Student: A phenylalanine sits on a strand amid leucines at this site on pyrroloquinoline quinone biosynthesis protein D from Methylacidiphilum. What does an 87-residue minibinder need to fit around it?

The target is: MPSTSITSWVYVYQDLIMHSEKIPELSAKAKLKFDEARGKPVLLFPEGLLFLNQTAYRILLLCDGRRTLSEIITELAKDFSADRVAMENDVWEFLLALHEKGLVQFH

The starting binder is: GPRSLEDLSDEELDEIIRKLEKLGRHPEGVDKDKYPPLRLKIRGKPPEEAGEEVTEEDREAAEEIAQEYVEEFAEEAREVLERRRRQ

Backbone model:
Amino acid sequence: MPSTSITSWVYVYQDLIMHSEKIPELSAKAKLKFDEARGKPVLLFPEGLLFLNQTAYRILLLCDGRRTLSEIITELAKDFSADRVAMENDVWEFLLALHEKGLVQFH
Amino acid sequence: GPRSLEDLSDEELDEIIRKLEKLGRHPEGVDKDKYPPLRLKIRGKPPEEAGEEVTEEDREAAEEIAQEYVEEFAEEAREVLERRRRQ
């Protein structure tokens, strides 16, 4: 009995839609700060600090564990003119990089 | 709901406190990696730049910023542990 390529299809399907359904949340080990004295947003964590640009800051404000990536993109689209798929890919790459540093969790 | 320090185990809080205390004593060890660029365009505004090189001014600012905020963060974590240990 052939089988099952059901496993292959599941992985292909998951690759096509996996990150749109993820629910990102900033790690409790990280603090998102806007440094008023220097006018710069930063992400502080026990190993150090990352300077953020304004777009990254806005994305992380939306990473509250209550929004899917798709919903975050919908919020960003109110102020952005970029193609939605391109936005989703760029935001995903950003969040995945932070996830690999332990600064963002996915649910 | 939003994650908070209250969601961390005692062991995780102890580790965070240890690291933050180390960072406060040695702020020159602040992570020097730049945030990777995000290529999104904001309607009606210029596009945000690709990621920046970390300048010496940025490194100095990072040390000052860490010193200003690291103790507050560590104290928040200590407060959670103290509250748990009193119960």
């Amino acid at each position: 009995m052939p089988s099952t390529s059901i496993t292959s299809w599941v992985y292909v399907y998951q690759d096509l839609i996996m990150h749109s359904e993820k629910i990102p949340e900033l790690s409790a080990k990280a603090k998102l700060k806007f440094d008023e004295a220097r006018g710069k947003p930063v992400l502080l964590f026990p190993e150090g600090l990352l300077f953020l640009n304004q777009t990254a800051y806005r994305i992380l404000l939306l990473c509250d564990g209550r929004r899917t990536l798709s919903e975050i993109i919908t919020e960003l689209a109110k102020d952005f003119s970029a193609d939605r798929v391109a936005m989703e890919n760029d935001v995903w790459e950003f969040l995945l990089a932070l996830h690999e540093k332990g600064l963002v969790q996915f649910h | 709901g939003p994650r908070s320090l209250e969601d961390l185990s005692d062991e995780e809080l102890d580790e965070i406190i240890r690291k933050l205390e180390k960072l406060g004593r040695h702020p020159e060890g602040v992570d020097k990696d730049k945030y990777p660029p995000l290529r999104l365009k904001i309607r009606g505004k210029p596009p945000e730049e690709a990621g920046e090189e970390v300048t010496e001014e940025d490194r100095e600012a990072a040390e000052e910023i860490a010193q200003e905020y690291v103790e507050e963060f560590a104290e928040e974590a200590r407060e959670v542990l103290e509250r748990r240990r009193r119960q």

Tutor: Every structure and binding effect we discuss is a computed estimate, untested by experiment. Each variant is compared with the incumbent, the best design so far.

Student: What about D31K and A61E? Binder D31 has no steady partner, and A61, in helix 2, touches target R38.

Tutor: Predicted affinity is about level, so the start remains the incumbent. Binder K31 pairs its backbone with target L49, and E61 forms a salt bridge with target K40. These contacts don't explain the lack of gain.

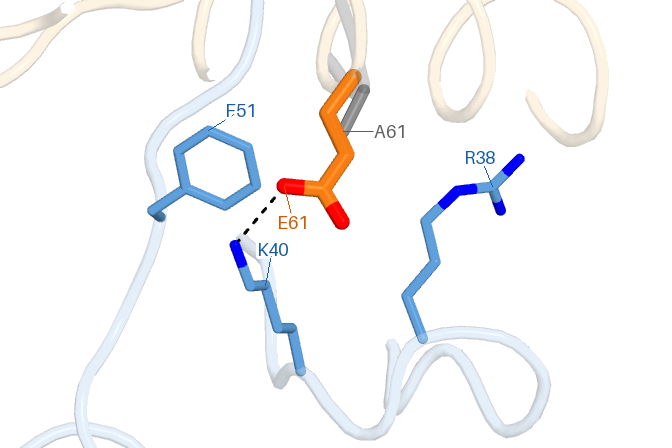
A61E beside target R38, K40 and F51, with the old side chain gray, the new one orange and target residues blue. Throughout, dashed lines are the polar contacts of just the one model drawn; the description keeps to bonds found in a majority of the models.

Student: And E12K, E48G and F73W? Binder E12 grazes target K29, loop residue E48 meets target N53, and F73 lies against target K29 and K31.

Tutor: The variant underperforms in silico. Positions 12 and 48 hold no steady contact, and the tryptophan keeps target K29 but loses K31. Any of these losses could contribute.

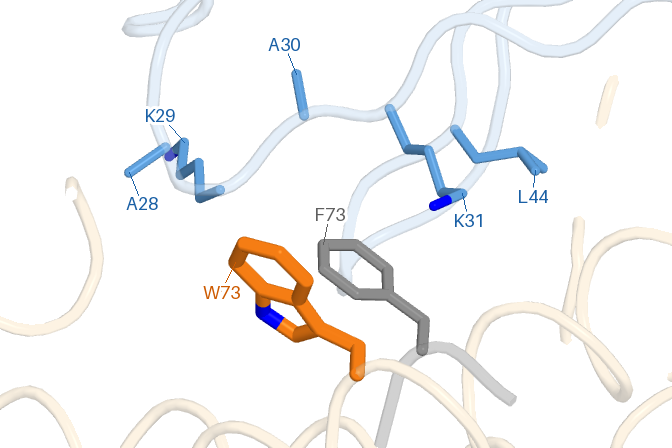
F73W near target K29, K31 and L44.

Student: K19L with L40F? In helix 1, K19 touches target P46 and pairs with target E47; loop residue L40 contacts target T55, I59 and D90.

Tutor: Predicted affinity decreases. The new ring reaches further, to target A56, V91 and F94, but leucine cannot keep the salt bridge. The lost charge or the added bulk may outweigh the broader contact.

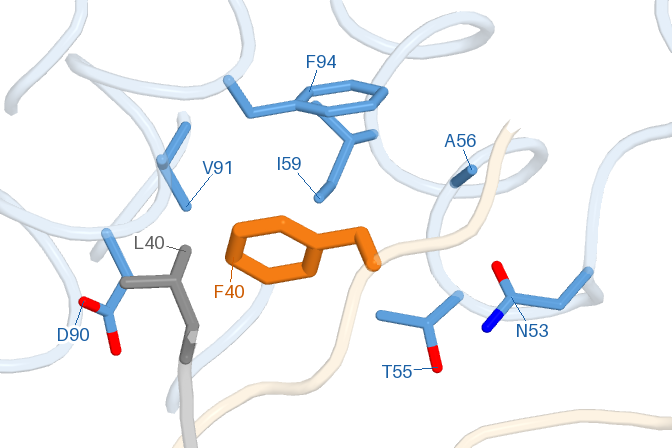
L40F among target T55, I59, D90 and F94, with the old binder laid onto the new pose.

Student: How do I65F, A66L and E72A fare in helix 2? I65 rests on target D35, R38, V42 and L49; A66 skims target L44 and L49, and E72 target K33.

Tutor: There is little predicted change, and the incumbent stays. L66 settles against target G48 and L49 while F65 loses target R38, possibly an even trade.

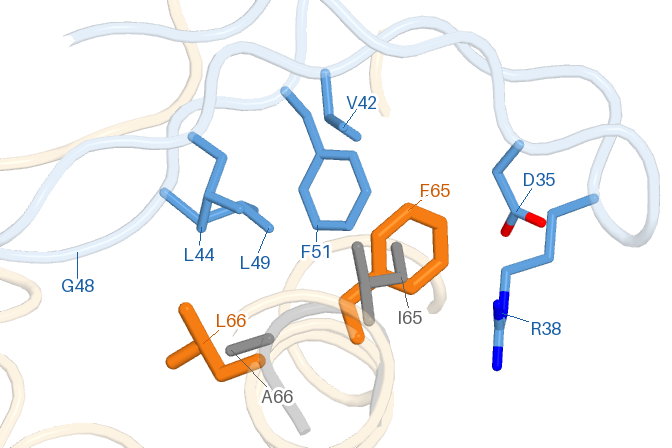
I65F and A66L near target R38, V42, G48 and L49.

Student: What of R3A, K32V and L40I? R3 touches target E25 and A28, strand residue K32 has no steady partner, and L40 meets target T55, I59 and D90.

Tutor: This variant is predicted to bind more tightly and becomes the incumbent. A3 keeps the old contacts, V32 meets that strand phenylalanine, target F51, and I40 shifts toward target F80, A82 and M87. Binder D31 and D33 gain backbone hydrogen bonds to target L49. Valine favors strands and may encourage this pairing, though no edit is isolated.

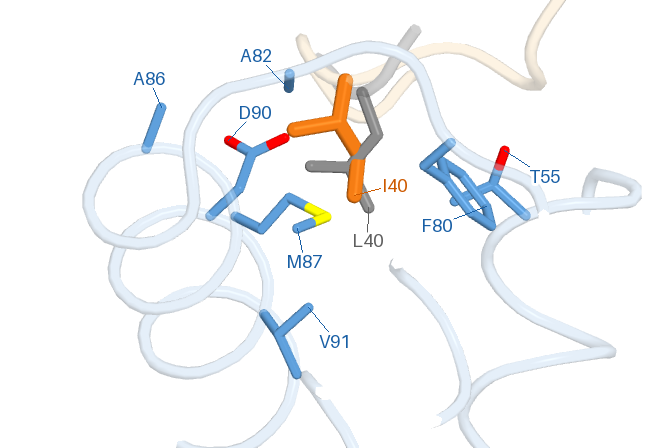
L40I among target T55, F80, M87 and D90.

Student: Then I42P and A61E? Loop residue I42 leans on target F80, and A61 now just brushes target R38 and F51.

Tutor: The predicted effect is positive, and both edits carry forward. P42 keeps target F80, and E61 bridges to target K40. Proline may steady the loop and glutamate suits the basic patch, although A61E brought no net gain alongside D31K.

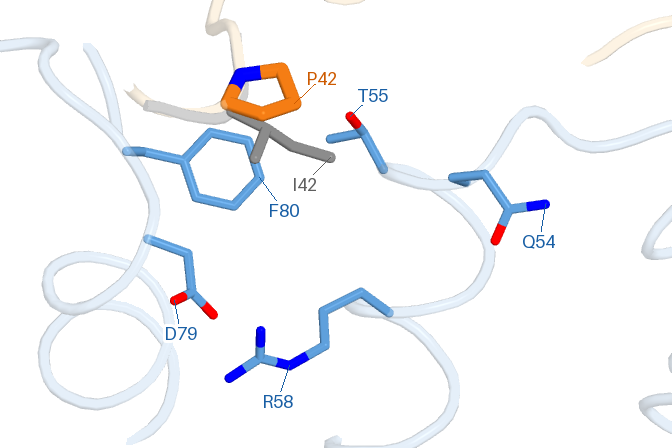
I42P near target T55, D79 and F80.

Student: D33I, I40E and E49Y? Binder D33 pairs with the target strand, touches target L50 and forms a salt bridge with target K101. I40 nestles by target F80 and M87, and E49 grazes target N53.

Tutor: They come out about even and aren't kept. I33 retains the pairing and lies against target L50 and K101, while E40 loses steady contact. Y49 hydrogen-bonds to the backbone of target D90, so gains may offset a charge ill-suited to a greasy patch.

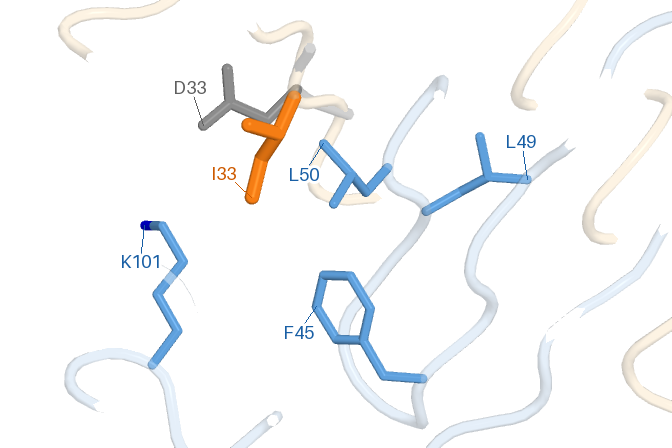
D33I beside target L49, L50 and K101.

Student: What about E48T, E64I and F73K? Binder E48 now hydrogen-bonds to target N53, Q54 and T55, E64 pairs with target R38, and F73 covers target K29 and K31.

Tutor: Predicted affinity decreases sharply. No reliable bound arrangement emerges, so new contacts can't be described. Removing both acids and placing a lysine beside target lysines plausibly spoils the charge match.

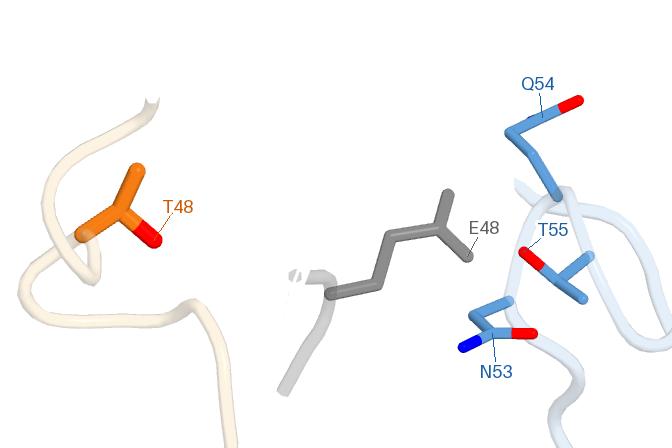
E48T near target N53, Q54 and T55, with the variant laid onto the earlier design's pose.

Student: P2A, L20M and K34R? L20, in helix 1, touches target P46. P2 only skims target E25, D64 and R66, and K34 target L50 and F51.

Tutor: Together they are expected to hurt. M20 adds target L44, but binder I16 loses target P46 and binder D31 loses its backbone bond to target E47. The longer side chain may disturb its neighbors.

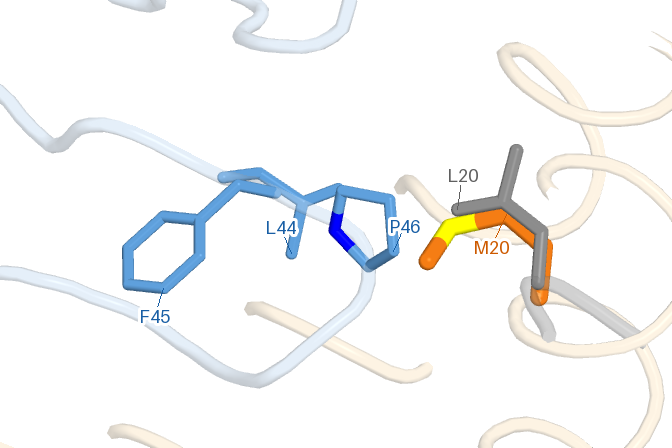
L20M beside target L44, F45 and P46.

Student: And the loop edits L38M and R39P? L38 contacts target T55, A56, I59, D90 and F94; the R39 backbone bonds to target D90.

Tutor: Predicted binding is essentially unchanged, so the incumbent stands. Methionine covers the same surface, and proline touches target D90 without the hydrogen bond, having no amide hydrogen. Either nonpolar side chain seems to serve at 38.

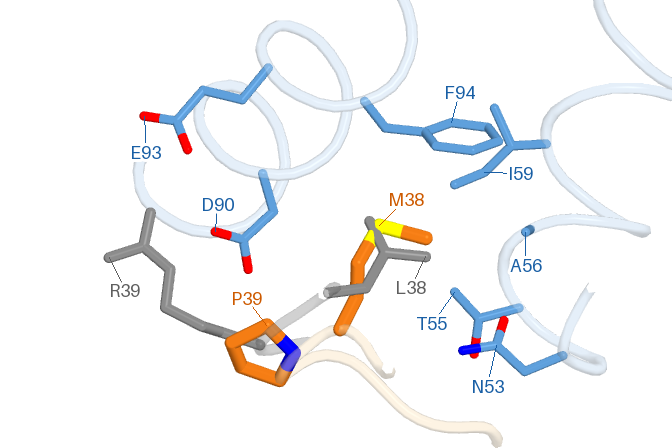
L38M and R39P near target T55, I59, D90 and F94.

Student: What happens with E48A and A62V? Binder E48 has those hydrogen bonds to target N53 through T55, and A62 touches target F51.

Tutor: The variant is predicted to bind more weakly. V62 keeps target F51, but A48 holds nothing. A carboxylate suits the exposed amides at the start of that target helix, so its loss is a likely cause, though valine's bulk could contribute.

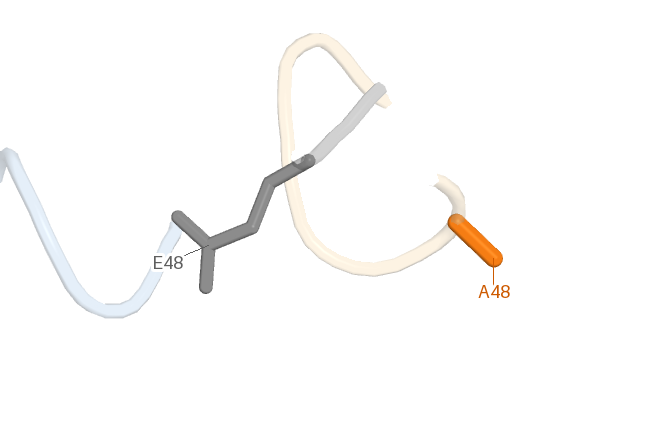
E48A, with the old binder laid onto the new pose and no target residue close enough to draw.

Student: P2K, L20M and D33E? P2 has only glancing contacts, L20 meets target P46, and D33 lies along the target strand by L50 and K101.

Tutor: The predicted effect is negative. E33 keeps the pairing and salt bridge but leaves target L50. Binder I16 and D31 suffer the same losses as in the earlier L20M variant, casting suspicion on methionine without isolating it.

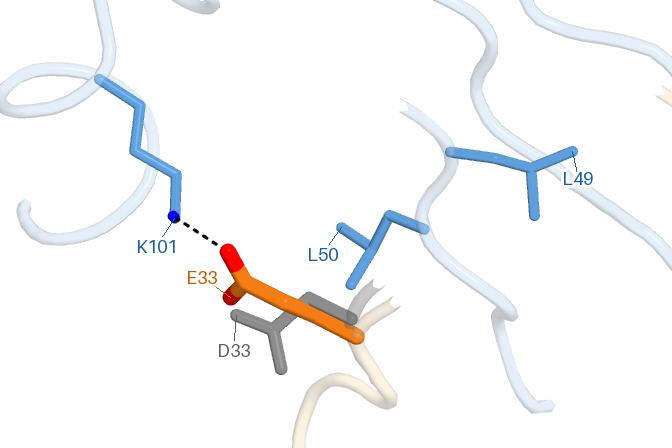
D33E beside target L49, L50 and K101.

Student: How about L20F, L23F and D33P? L20 rests on target P46, L23 brushes target F45 and P46, and the D33 backbone bonds to target L49 and F51.

Tutor: This underperforms badly in silico. F20 adds target L44 and F45, and F23 reaches target G48, but P33 loses the backbone bonds and the salt bridge. Proline probably disrupts strand pairing, and the rings may crowd helix 1.

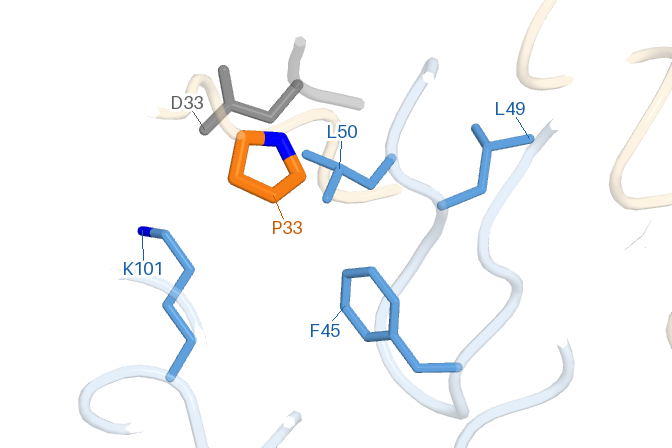
D33P near target F45, L49, L50 and K101.

Student: L23H and E49G? Both have light contacts, L23 with target F45 and P46, E49 with target N53.

Tutor: The predicted effect is strongly negative. Neither new residue holds the target, and binder D33 loses target L50 and K101. The direct contacts hardly explain so large a drop; perhaps the binder's own shape is less secure.

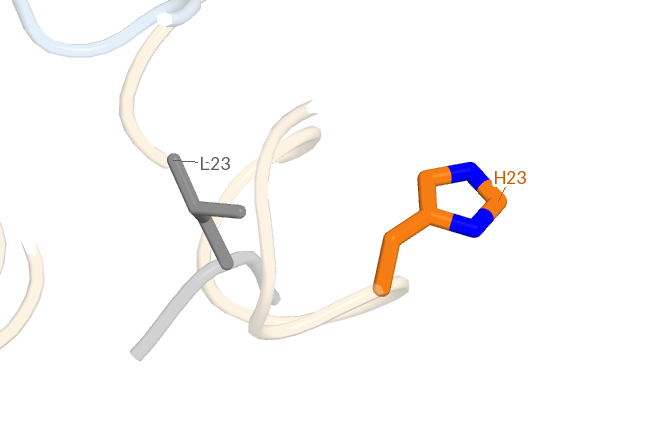
L23H, with the old binder overlaid on the new pose and no target residue near enough to draw.

Student: What about L20Y, K41R and I65F? L20 touches target P46, K41 skims target D79 through S81, and I65 sits on the patch around target V42 and L49.

Tutor: The variant is predicted to bind far more weakly. Y20 hydrogen-bonds to the backbone of target K29 and L44, R41 stays peripheral, and F65 keeps the same partners, while binder L8 loses target K29. I65F appeared in a neutral variant, so tyrosine's bulk is the likelier suspect.

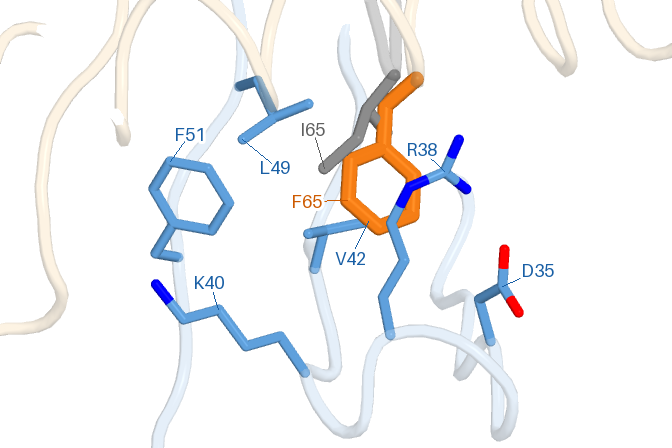
I65F among target D35, R38, V42, L49 and F51.

Student: L8F, I40V and E72D? L8 touches target A28 and K29, I40 the patch around target F80, and E72 now pairs with target K33.

Tutor: Predicted affinity barely moves, and the incumbent holds. F8 keeps its partners and V40 most of its own, while the shorter D72 loses the salt bridge, which may therefore be dispensable.

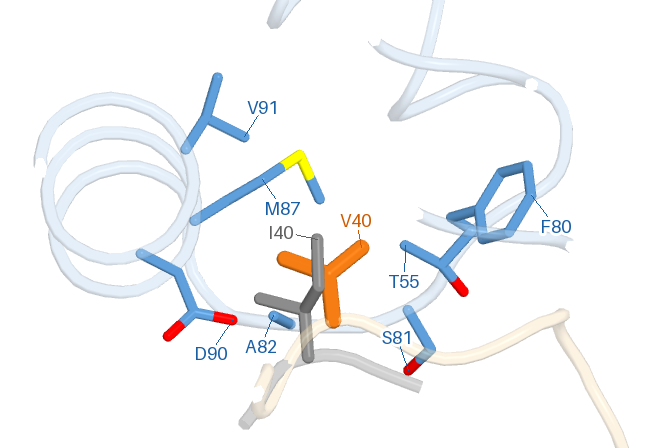
I40V among target T55, F80, A82 and M87.

Student: And L20I, P36Y and F73E? L20 meets target P46, loop residue P36 target F94 and A97, and F73 target K29 and K31.

Tutor: These are expected to hurt greatly. I20 keeps target P46, Y36 moves to target L52 and N53, and E73 only grazes target K31. The loop may be displaced, and a ring may suit those lysines' hydrocarbon stems better than an opposite charge does.

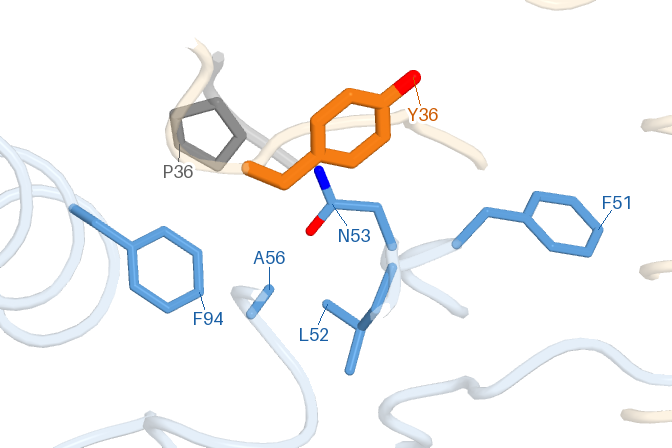
P36Y near target L52, N53 and F94, with the old binder laid onto the new pose.

Student: What of V30M, D31E and D33L? V30 touches target G48, the D31 backbone pairs with target E47 and L49, and D33 meets target L50 and K101.

Tutor: The variant outperforms the incumbent in silico and replaces it. M30 adds target L49, E31 touches target F45 and takes over the salt bridge to target K101, and L33 lies against target L50 and K101 with pairing intact. Moving the charge seemingly frees position 33 for nonpolar contact, though the edits share the credit.

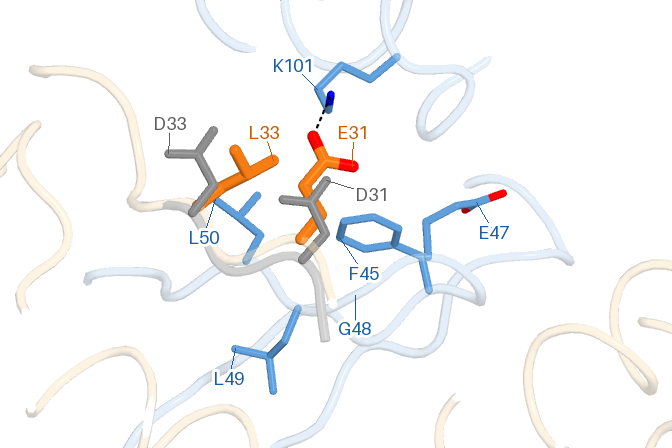
D33L and D31E beside target F45, L49, L50 and K101.

Student: L23Q, L33E and A62S? L23 skims the target loop around P46, L33 covers target L50 and K101, and A62 touches target L49 and F51.

Tutor: Predicted affinity decreases. Q23 bonds to the backbone of target F45 and P46, and S62 keeps its partners. E33 bridges to target K101 but again leaves L50. Polar groups may cost too much to bury here.

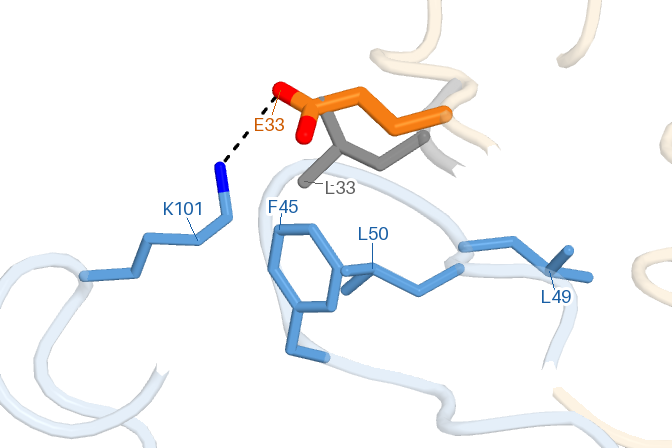
L33E near target F45, L50 and K101.

Student: Which design comes out best overall?

Tutor: The one carrying R3A, V30M, D31E, K32V, D33L, L40I, I42P and A61E. It is predicted to bind far more tightly than the start, with a confidently modeled interface.

Its sequence is: GPASLEDLSDEELDEIIRKLEKLGRHPEGMEVLKYPPLRIKPRGKPPEEAGEEVTEEDREEAEEIAQEYVEEFAEEAREVLERRRRQ

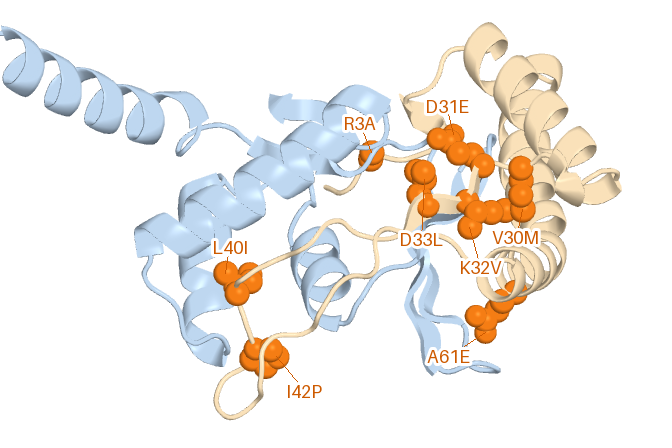
The whole final complex, target pale blue and binder pale orange, with side chains that differ from the start as orange spheres.

Student: So what does this target want from a binder?

Tutor: Since edits came in groups, each preference is an inference. The predictions favor a binder strand paired with target E47 through F51, with glutamate at 31 for target K101, valine at 32 for target F51 and leucine at 33 for target L50. In the following loop they favor prolines at 36 and 42, aliphatic side chains at 38 and 40 facing target F94 and F80, and glutamate at 48 for target N53 through T55.

On the binder's helices, they favor leucines at 20 and 23, lysine at 19 for target E47, acids at 61 and 64 for target K40 and R38, a nonpolar residue at 65 and phenylalanine at 73. They argue against proline or glutamate at 33, bigger residues at 20, a charge at 73 and removing the carboxylate at 48.